Interviewer: The target is a DUF1905 domain-containing protein from Alphaproteobacteria: MAEGFTFTARILRKEAFLPRYVVVKPEFVLGRTGSFAALVSLNGSAPFARTVHPWGKGSEAFFFNLTEPQCRKAGVDTGSVCEVRVEPLDR

The starting binder is a nanobody, numbered sequentially along its chain: QVQLQESGGGLVQPGGSLRLSCAASGSTISGHDIGWYRQAPGKQREPVAISIIGDDPYYAEPVKGRFTISRDNAQNKVYLQMNSLKPEDTAVYYCWLYERRTDLESWGQGTQVTVSS

Co-folded model of the target and the binder:
């Protein structure tokens, strides 16, 4: 439940004025109902802190936003497929 | 499918204020990006103010400091407080909701805001 996990995901973005984001599939967040803090690493890069949020009504998936500097440092952009490591920081 | 209903538009003098309201039904606004676009005569529809889940709100440059977006998750509504209105703010204002999981957008019918003497 608070265990770290790794998966492959595509970096998504709807519009230039919105942030980039990553979907976290339900199987990785079973038992969670609310936002949680985590360390995130993209393609093995230096980890950074993000809050992982529930997706909303009718979905068990979560998501987190990425900043421009975080994407730049990891060498990824919108549409990149990357390895994502998530380490929950809550207990 | 989310349904969006705007209200609060109207005619106002330059320097005046209006508060737009958008009521959502069919889904909660929690976990979604929601806000306002506008379309002035002869122009393309453009984003004005968007409450971004997990981030600070977006404001278009011409409205920064004058417009404020807010949510009421309990009432399932989003508001746009528009202060110091200018004739250039004259437009139809549309409520917009984006569901990231499905990549679907929902739009309201629009409410007219006219800033004129």

Where do they meet?

Designer: On a face of the target where strands bearing Y21, W55, F63 and N65 adjoin loops bearing K14, F17, L18 and P19. The nanobody approaches mainly with CDR2 and CDR3, helped by its framework. Every structure and outcome here is computed rather than measured.

Interviewer: Take Y98W with E105D, in CDR3. Both original residues lean on target K14, and E105 forms a salt bridge with it. What is the expected binding outcome?

Designer: Binding is predicted to improve, so this design becomes the parent sequence. W98 touches target L18 and Y21 as well as K14, and D105 keeps the salt bridge. Elsewhere, binder D55 picks up target R50 and N65, while binder G54 loses its hydrogen bond to N65. The larger ring plausibly covers more nonpolar surface, though the mutations aren't separated.

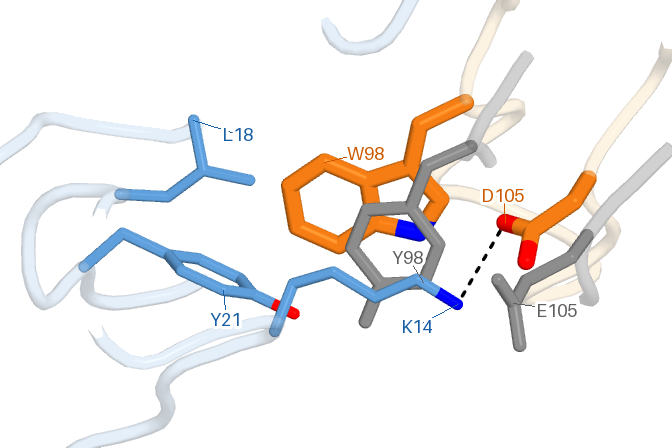
Y98W and E105D beside target K14, L18 and Y21, with old side chains gray, new ones orange and target residues blue. In every panel, a dashed line is a polar contact in that particular model; the description keeps to bonds found in a majority of the models.

Interviewer: R100 in CDR3 rests against target W55 and F63, with a backbone hydrogen bond to W55. Does R100F raise, lower or preserve binding?

Designer: It is predicted to lower it sharply. F100 touches target V23 and W55, but the F63 contact and hydrogen bond disappear. A rigid ring probably cannot replace arginine's flexible reach and polar tip. R100 stays.

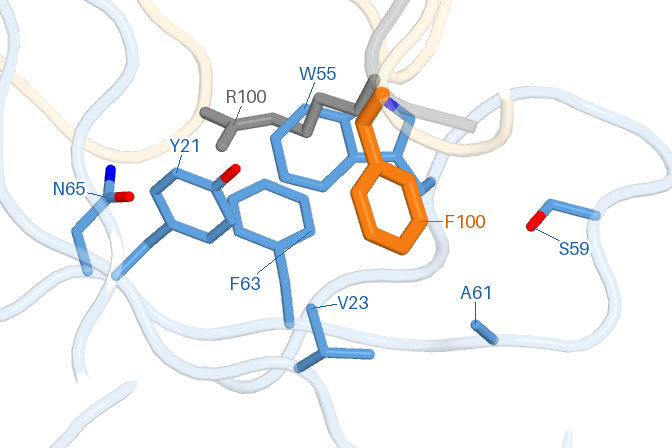
R100F with target residues including V23, W55 and F63.

Interviewer: Its neighbor R101 touches only target W55. Would you expect R101V to destabilise the complex?

Designer: No, the complex is expected to be more stable, and V101 joins the parent sequence. Valine nestles against target V23, W55 and A61, a nonpolar patch that seems to suit a compact hydrophobic residue. Binder G54 regains its bond to target N65, while binder D55 gives up its salt bridge and hydrogen bond.

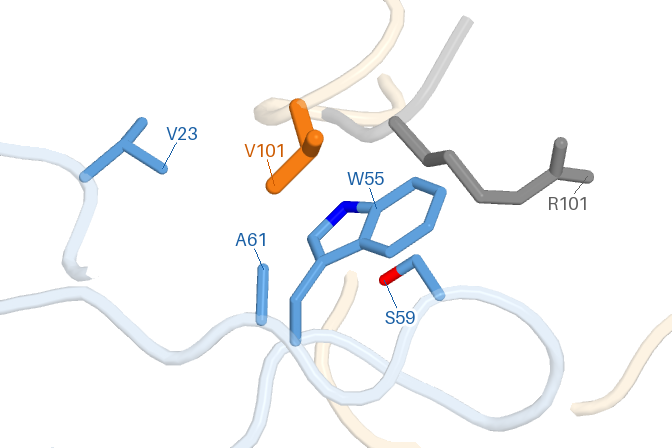
R101V with target V23, W55, S59 and A61.

Interviewer: What should we expect from G31H and H32Y in CDR1, plus T102I in CDR3?

Designer: G31 only grazes target P54, W55 and F63, while H32 and T102 lie against W55. Modelled binding improves, and the parent sequence takes all three. H31 meets target P54 and W55, Y32 meets W55 and G56, and I102 stays on W55. Enclosing that tryptophan more fully may be the benefit, but no single mutation can be credited.

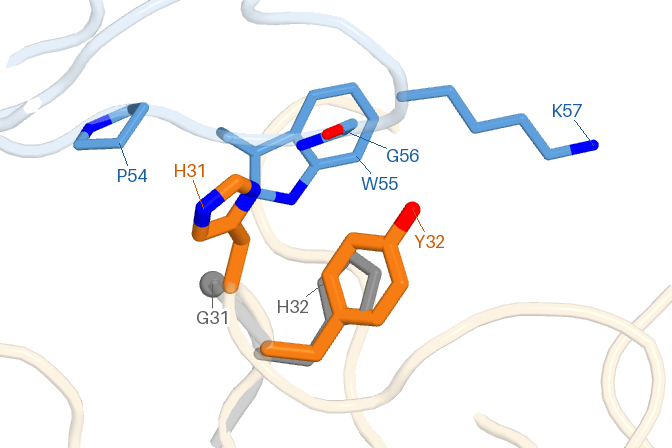
G31H and H32Y with target P54, W55, G56 and K57.

Interviewer: I52 in CDR2 sits on target L18 and P19, and D103 in CDR3 pairs with target K14. Which way do I52G and D103G move binding?

Designer: Far down, by prediction, so neither is kept. Neither glycine holds a steady contact, and binder V101 slips off target V23. Losing hydrophobic packing, losing a salt bridge and loosening the loops could all contribute.

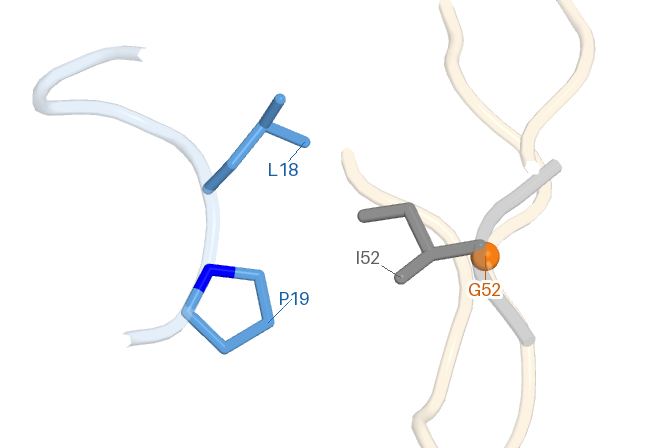
I52G with target L18 and P19.

Interviewer: Binder Y58 in CDR2 lies against target F17, and W98 against target K14, L18 and Y21. Would Y58D with W98E destabilise the complex?

Designer: Yes, severely in the prediction, and the parent sequence stands. No reliable pose emerges, so new contacts are unknown. Both mutations put a charge where an aromatic ring covered largely nonpolar surface, which is presumably costly.

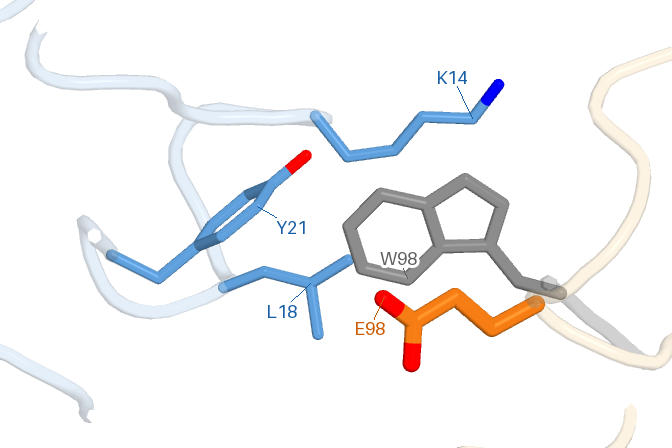
W98E, laid onto the parent's pose, with target K14, L18 and Y21.

Interviewer: S27 in CDR1 just brushes target K57, and V101 occupies the target's V23, W55 and A61 patch. What is the outlook for S27I with V101F?

Designer: Binding is predicted to be much weaker, so both are dropped. I27 finds no lasting contact. F101 keeps target W55 but trades V23 and A61 for target G58 and S59. The ring may be too large for the patch, although this design alone cannot assign the blame.

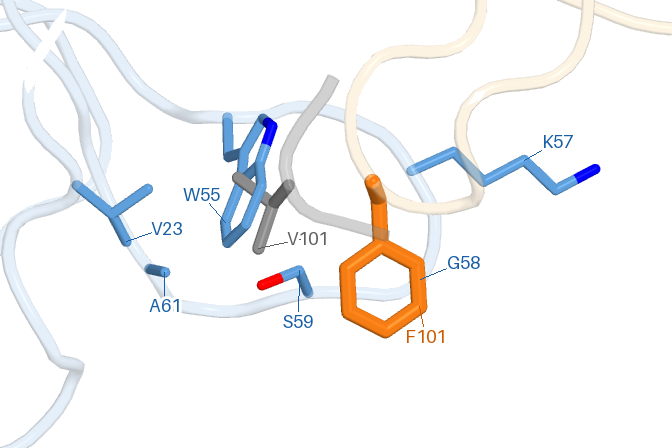
V101F with target residues including V23, W55, G58, S59 and A61.

Interviewer: Does Y58V alone, replacing the ring that meets target F17, strengthen or weaken binding?

Designer: It is predicted to weaken it greatly, so tyrosine remains. The nanobody adopts a different pose, with V58 against target T67 and P69. I infer that the aromatic contact with F17 helps set the orientation, and that being hydrophobic is not enough.

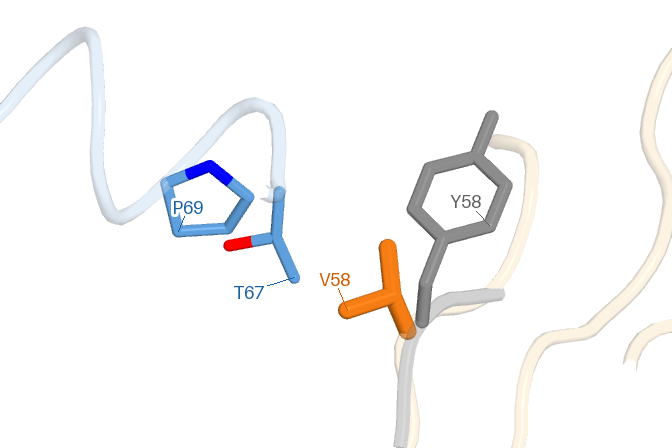
Y58V with target T67 and P69, the old binder laid onto the new pose.

Interviewer: Would W98R, R100V and D103Y together unsettle the complex?

Designer: In the current parent, W98 covers target K14, L18 and Y21, and D103 pairs with K14. R100 lies along target Y21 and F63, with a backbone hydrogen bond to Y21 and a hydrogen bond to N65. Yes, the complex is expected to be much less stable, and nothing carries forward. There is no dependable pose. Adding positive charge near K14 while removing an acid may hurt, as may shortening residue 100.

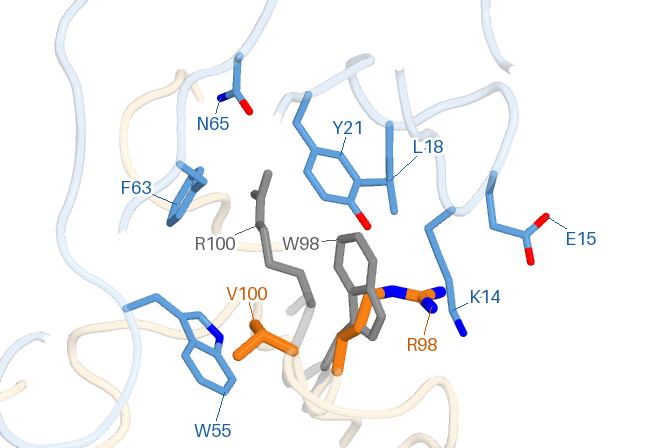
R100V and W98R, laid onto the parent's pose, with target residues including K14, L18, Y21, F63 and N65.

Interviewer: What is expected from V101F by itself, again replacing the valine on target V23, W55 and A61?

Designer: A large predicted loss of binding, so V101 stays. The ring again shifts toward target G58 and S59. Binder H31 and Y32 lose target W55, and binder G54 loses its bond to target N65. This mutation suffices for the predicted damage, apparently because its bulk disturbs neighboring contacts.

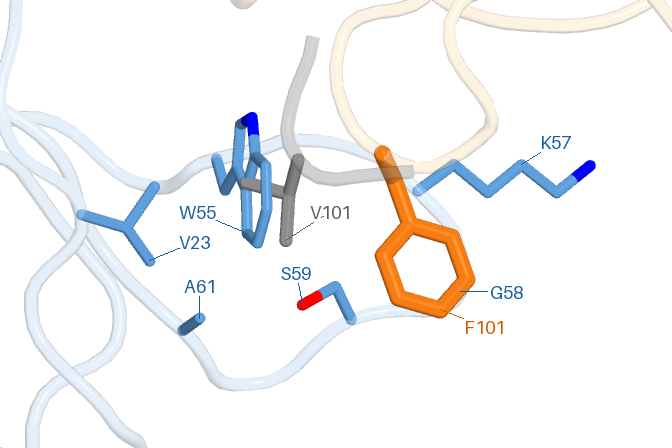
V101F with target residues including V23, W55, G58, S59 and A61.

Interviewer: Binder G54 in CDR2 makes a backbone hydrogen bond with target N65, and E99 in CDR3 touches target W55. Do G54L and E99W raise, lower or preserve binding?

Designer: They lower predicted binding steeply and are discarded. The model cannot place this binder with confidence. Position 54 may need glycine's small size or backbone freedom, or tryptophan may crowd target W55.

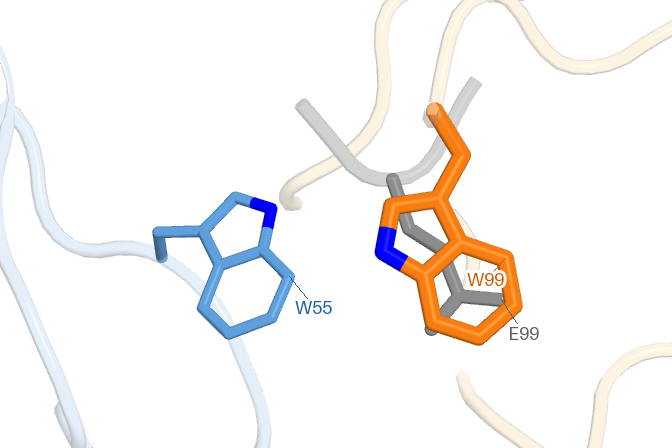
E99W, laid onto the parent's pose, with target W55.

Interviewer: G26 in CDR1 has no steady contact, while I52 rests on target L18 and P19. Would G26D with I52L destabilise the complex?

Designer: Yes, it is modelled as less stable, though the drop is not drastic. The parent sequence is unchanged. L52 touches the same target residues and D26 stays clear of the target, so the contacts don't explain the decline.

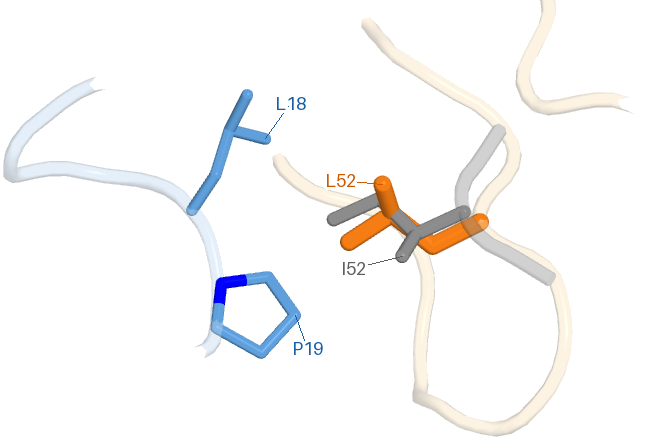
I52L with target L18 and P19.

Interviewer: How should R100S fare, given the arginine's contacts with target Y21, F63 and N65?

Designer: Computed binding is much diminished, with no trustworthy pose, so arginine is retained. Serine can form hydrogen bonds but is presumably too short to span those residues.

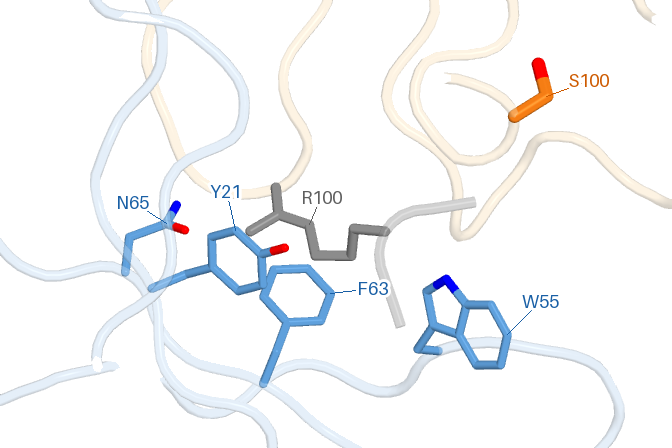
R100S, laid onto the parent's pose, with target Y21, W55, F63 and N65.

Interviewer: W96 in CDR3 lightly touches target K14 and L18. What does W96F do to binding when paired with R100N, which replaces that same arginine?

Designer: The pair is predicted to lower it heavily, and neither is adopted. The pose is unresolved. Asparagine is polar but lacks arginine's length and charge, which could account for the result, so we learn little about W96F.

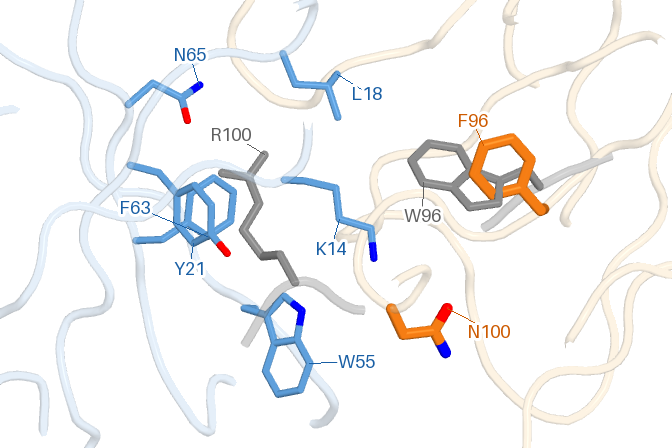
R100N and W96F, laid onto the parent's pose, with target K14, L18, Y21, W55, F63 and N65.

Interviewer: Would R100V alone, putting a small hydrophobic residue in arginine's place by target Y21, F63 and N65, destabilise the complex?

Designer: Yes, by a wide predicted margin, so R100 remains. Again no pose is convincing. With aromatic, polar and aliphatic replacements all faring poorly, this spot seems to need arginine's combination of reach, packing and hydrogen bonding.

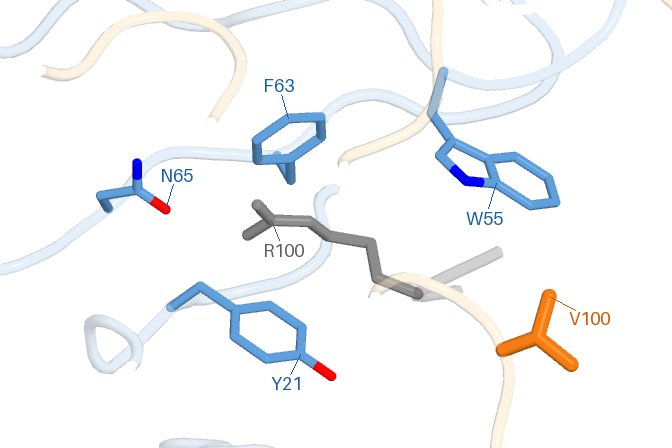
R100V, laid onto the parent's pose, with target Y21, W55, F63 and N65.

Interviewer: Binder I53 in CDR2 contacts target H53 and F63 and has a backbone hydrogen bond with N65. What is the expected result of I53F?

Designer: Predicted binding is far weaker, so isoleucine stays. F53 still touches target H53 and F63, but binder positions 53 and 54 both lose their bonds to target N65, and R100 loses its bond to target Y21. The ring likely pushes the backbone out of position.

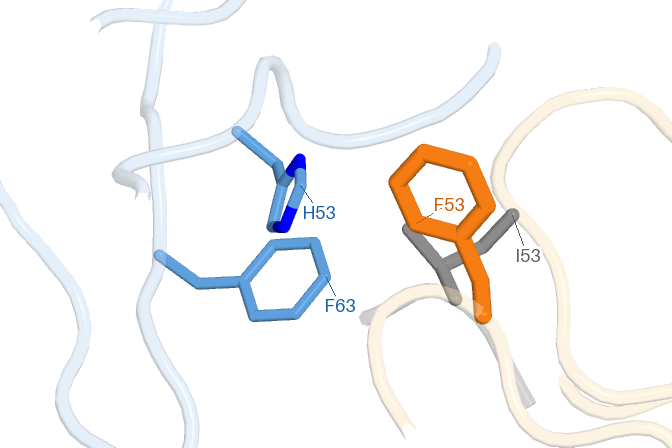
I53F with target H53 and F63.

Interviewer: Binder G54 bonds to target N65, and binder D55 only skims target P19 and N65. Where do G54V and D55G take binding?

Designer: Sharply lower in the prediction, with no credible pose, and both are rejected. As with G54L, a side chain at 54 may obstruct the close approach to N65, but each came with a second mutation, so that remains unproven.

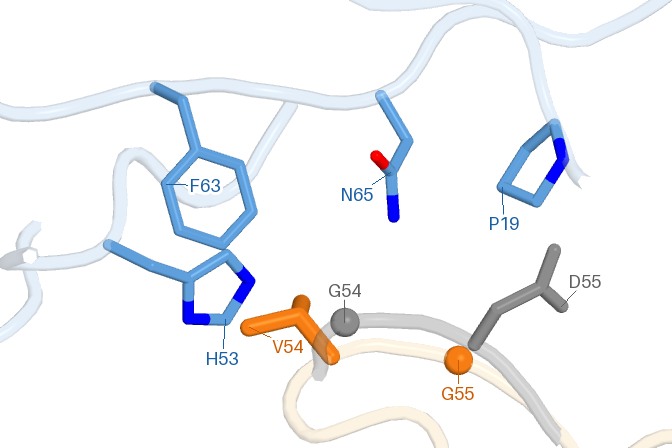
G54V and D55G, laid onto the parent's pose, with target P19, H53, F63 and N65.

Interviewer: Which design is best overall?

Designer: The one carrying G31H, H32Y, Y98W, R101V, T102I and E105D. It is predicted to bind far better than the starting nanobody, with a confidently modelled interface.

Its sequence is: QVQLQESGGGLVQPGGSLRLSCAASGSTISHYDIGWYRQAPGKQREPVAISIIGDDPYYAEPVKGRFTISRDNAQNKVYLQMNSLKPEDTAVYYCWLWERVIDLDSWGQGTQVTVSS

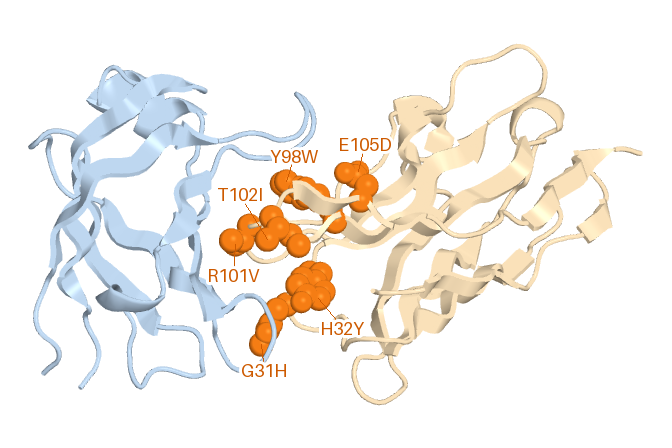
The final complex, with the target pale blue, the binder pale orange and side chains that differ from the start as orange spheres.

Interviewer: So what does this target want from a binder?

Designer: The predictions favor surrounding target W55 with binder H31, Y32 and I102, plus a compact hydrophobic residue at 101 that also reaches target V23 and A61. They favor arginine at 100, spanning target Y21, F63 and N65. Around target K14, they favor a broad aromatic at 98 and acids at 103 and 105, though that evidence comes from combined mutations.

In CDR2, they favor tyrosine at 58 against target F17, isoleucine at 52 on target L18 and P19, and isoleucine at 53 with glycine at 54, preserving the backbone bonds to target N65.

The clearest things to avoid are replacing R100, shrinking Y58 and putting phenylalanine at 53 or 101. Designs that put a charge at 98 or a side chain at 54 also fare poorly in the predictions, although other mutations may share the blame.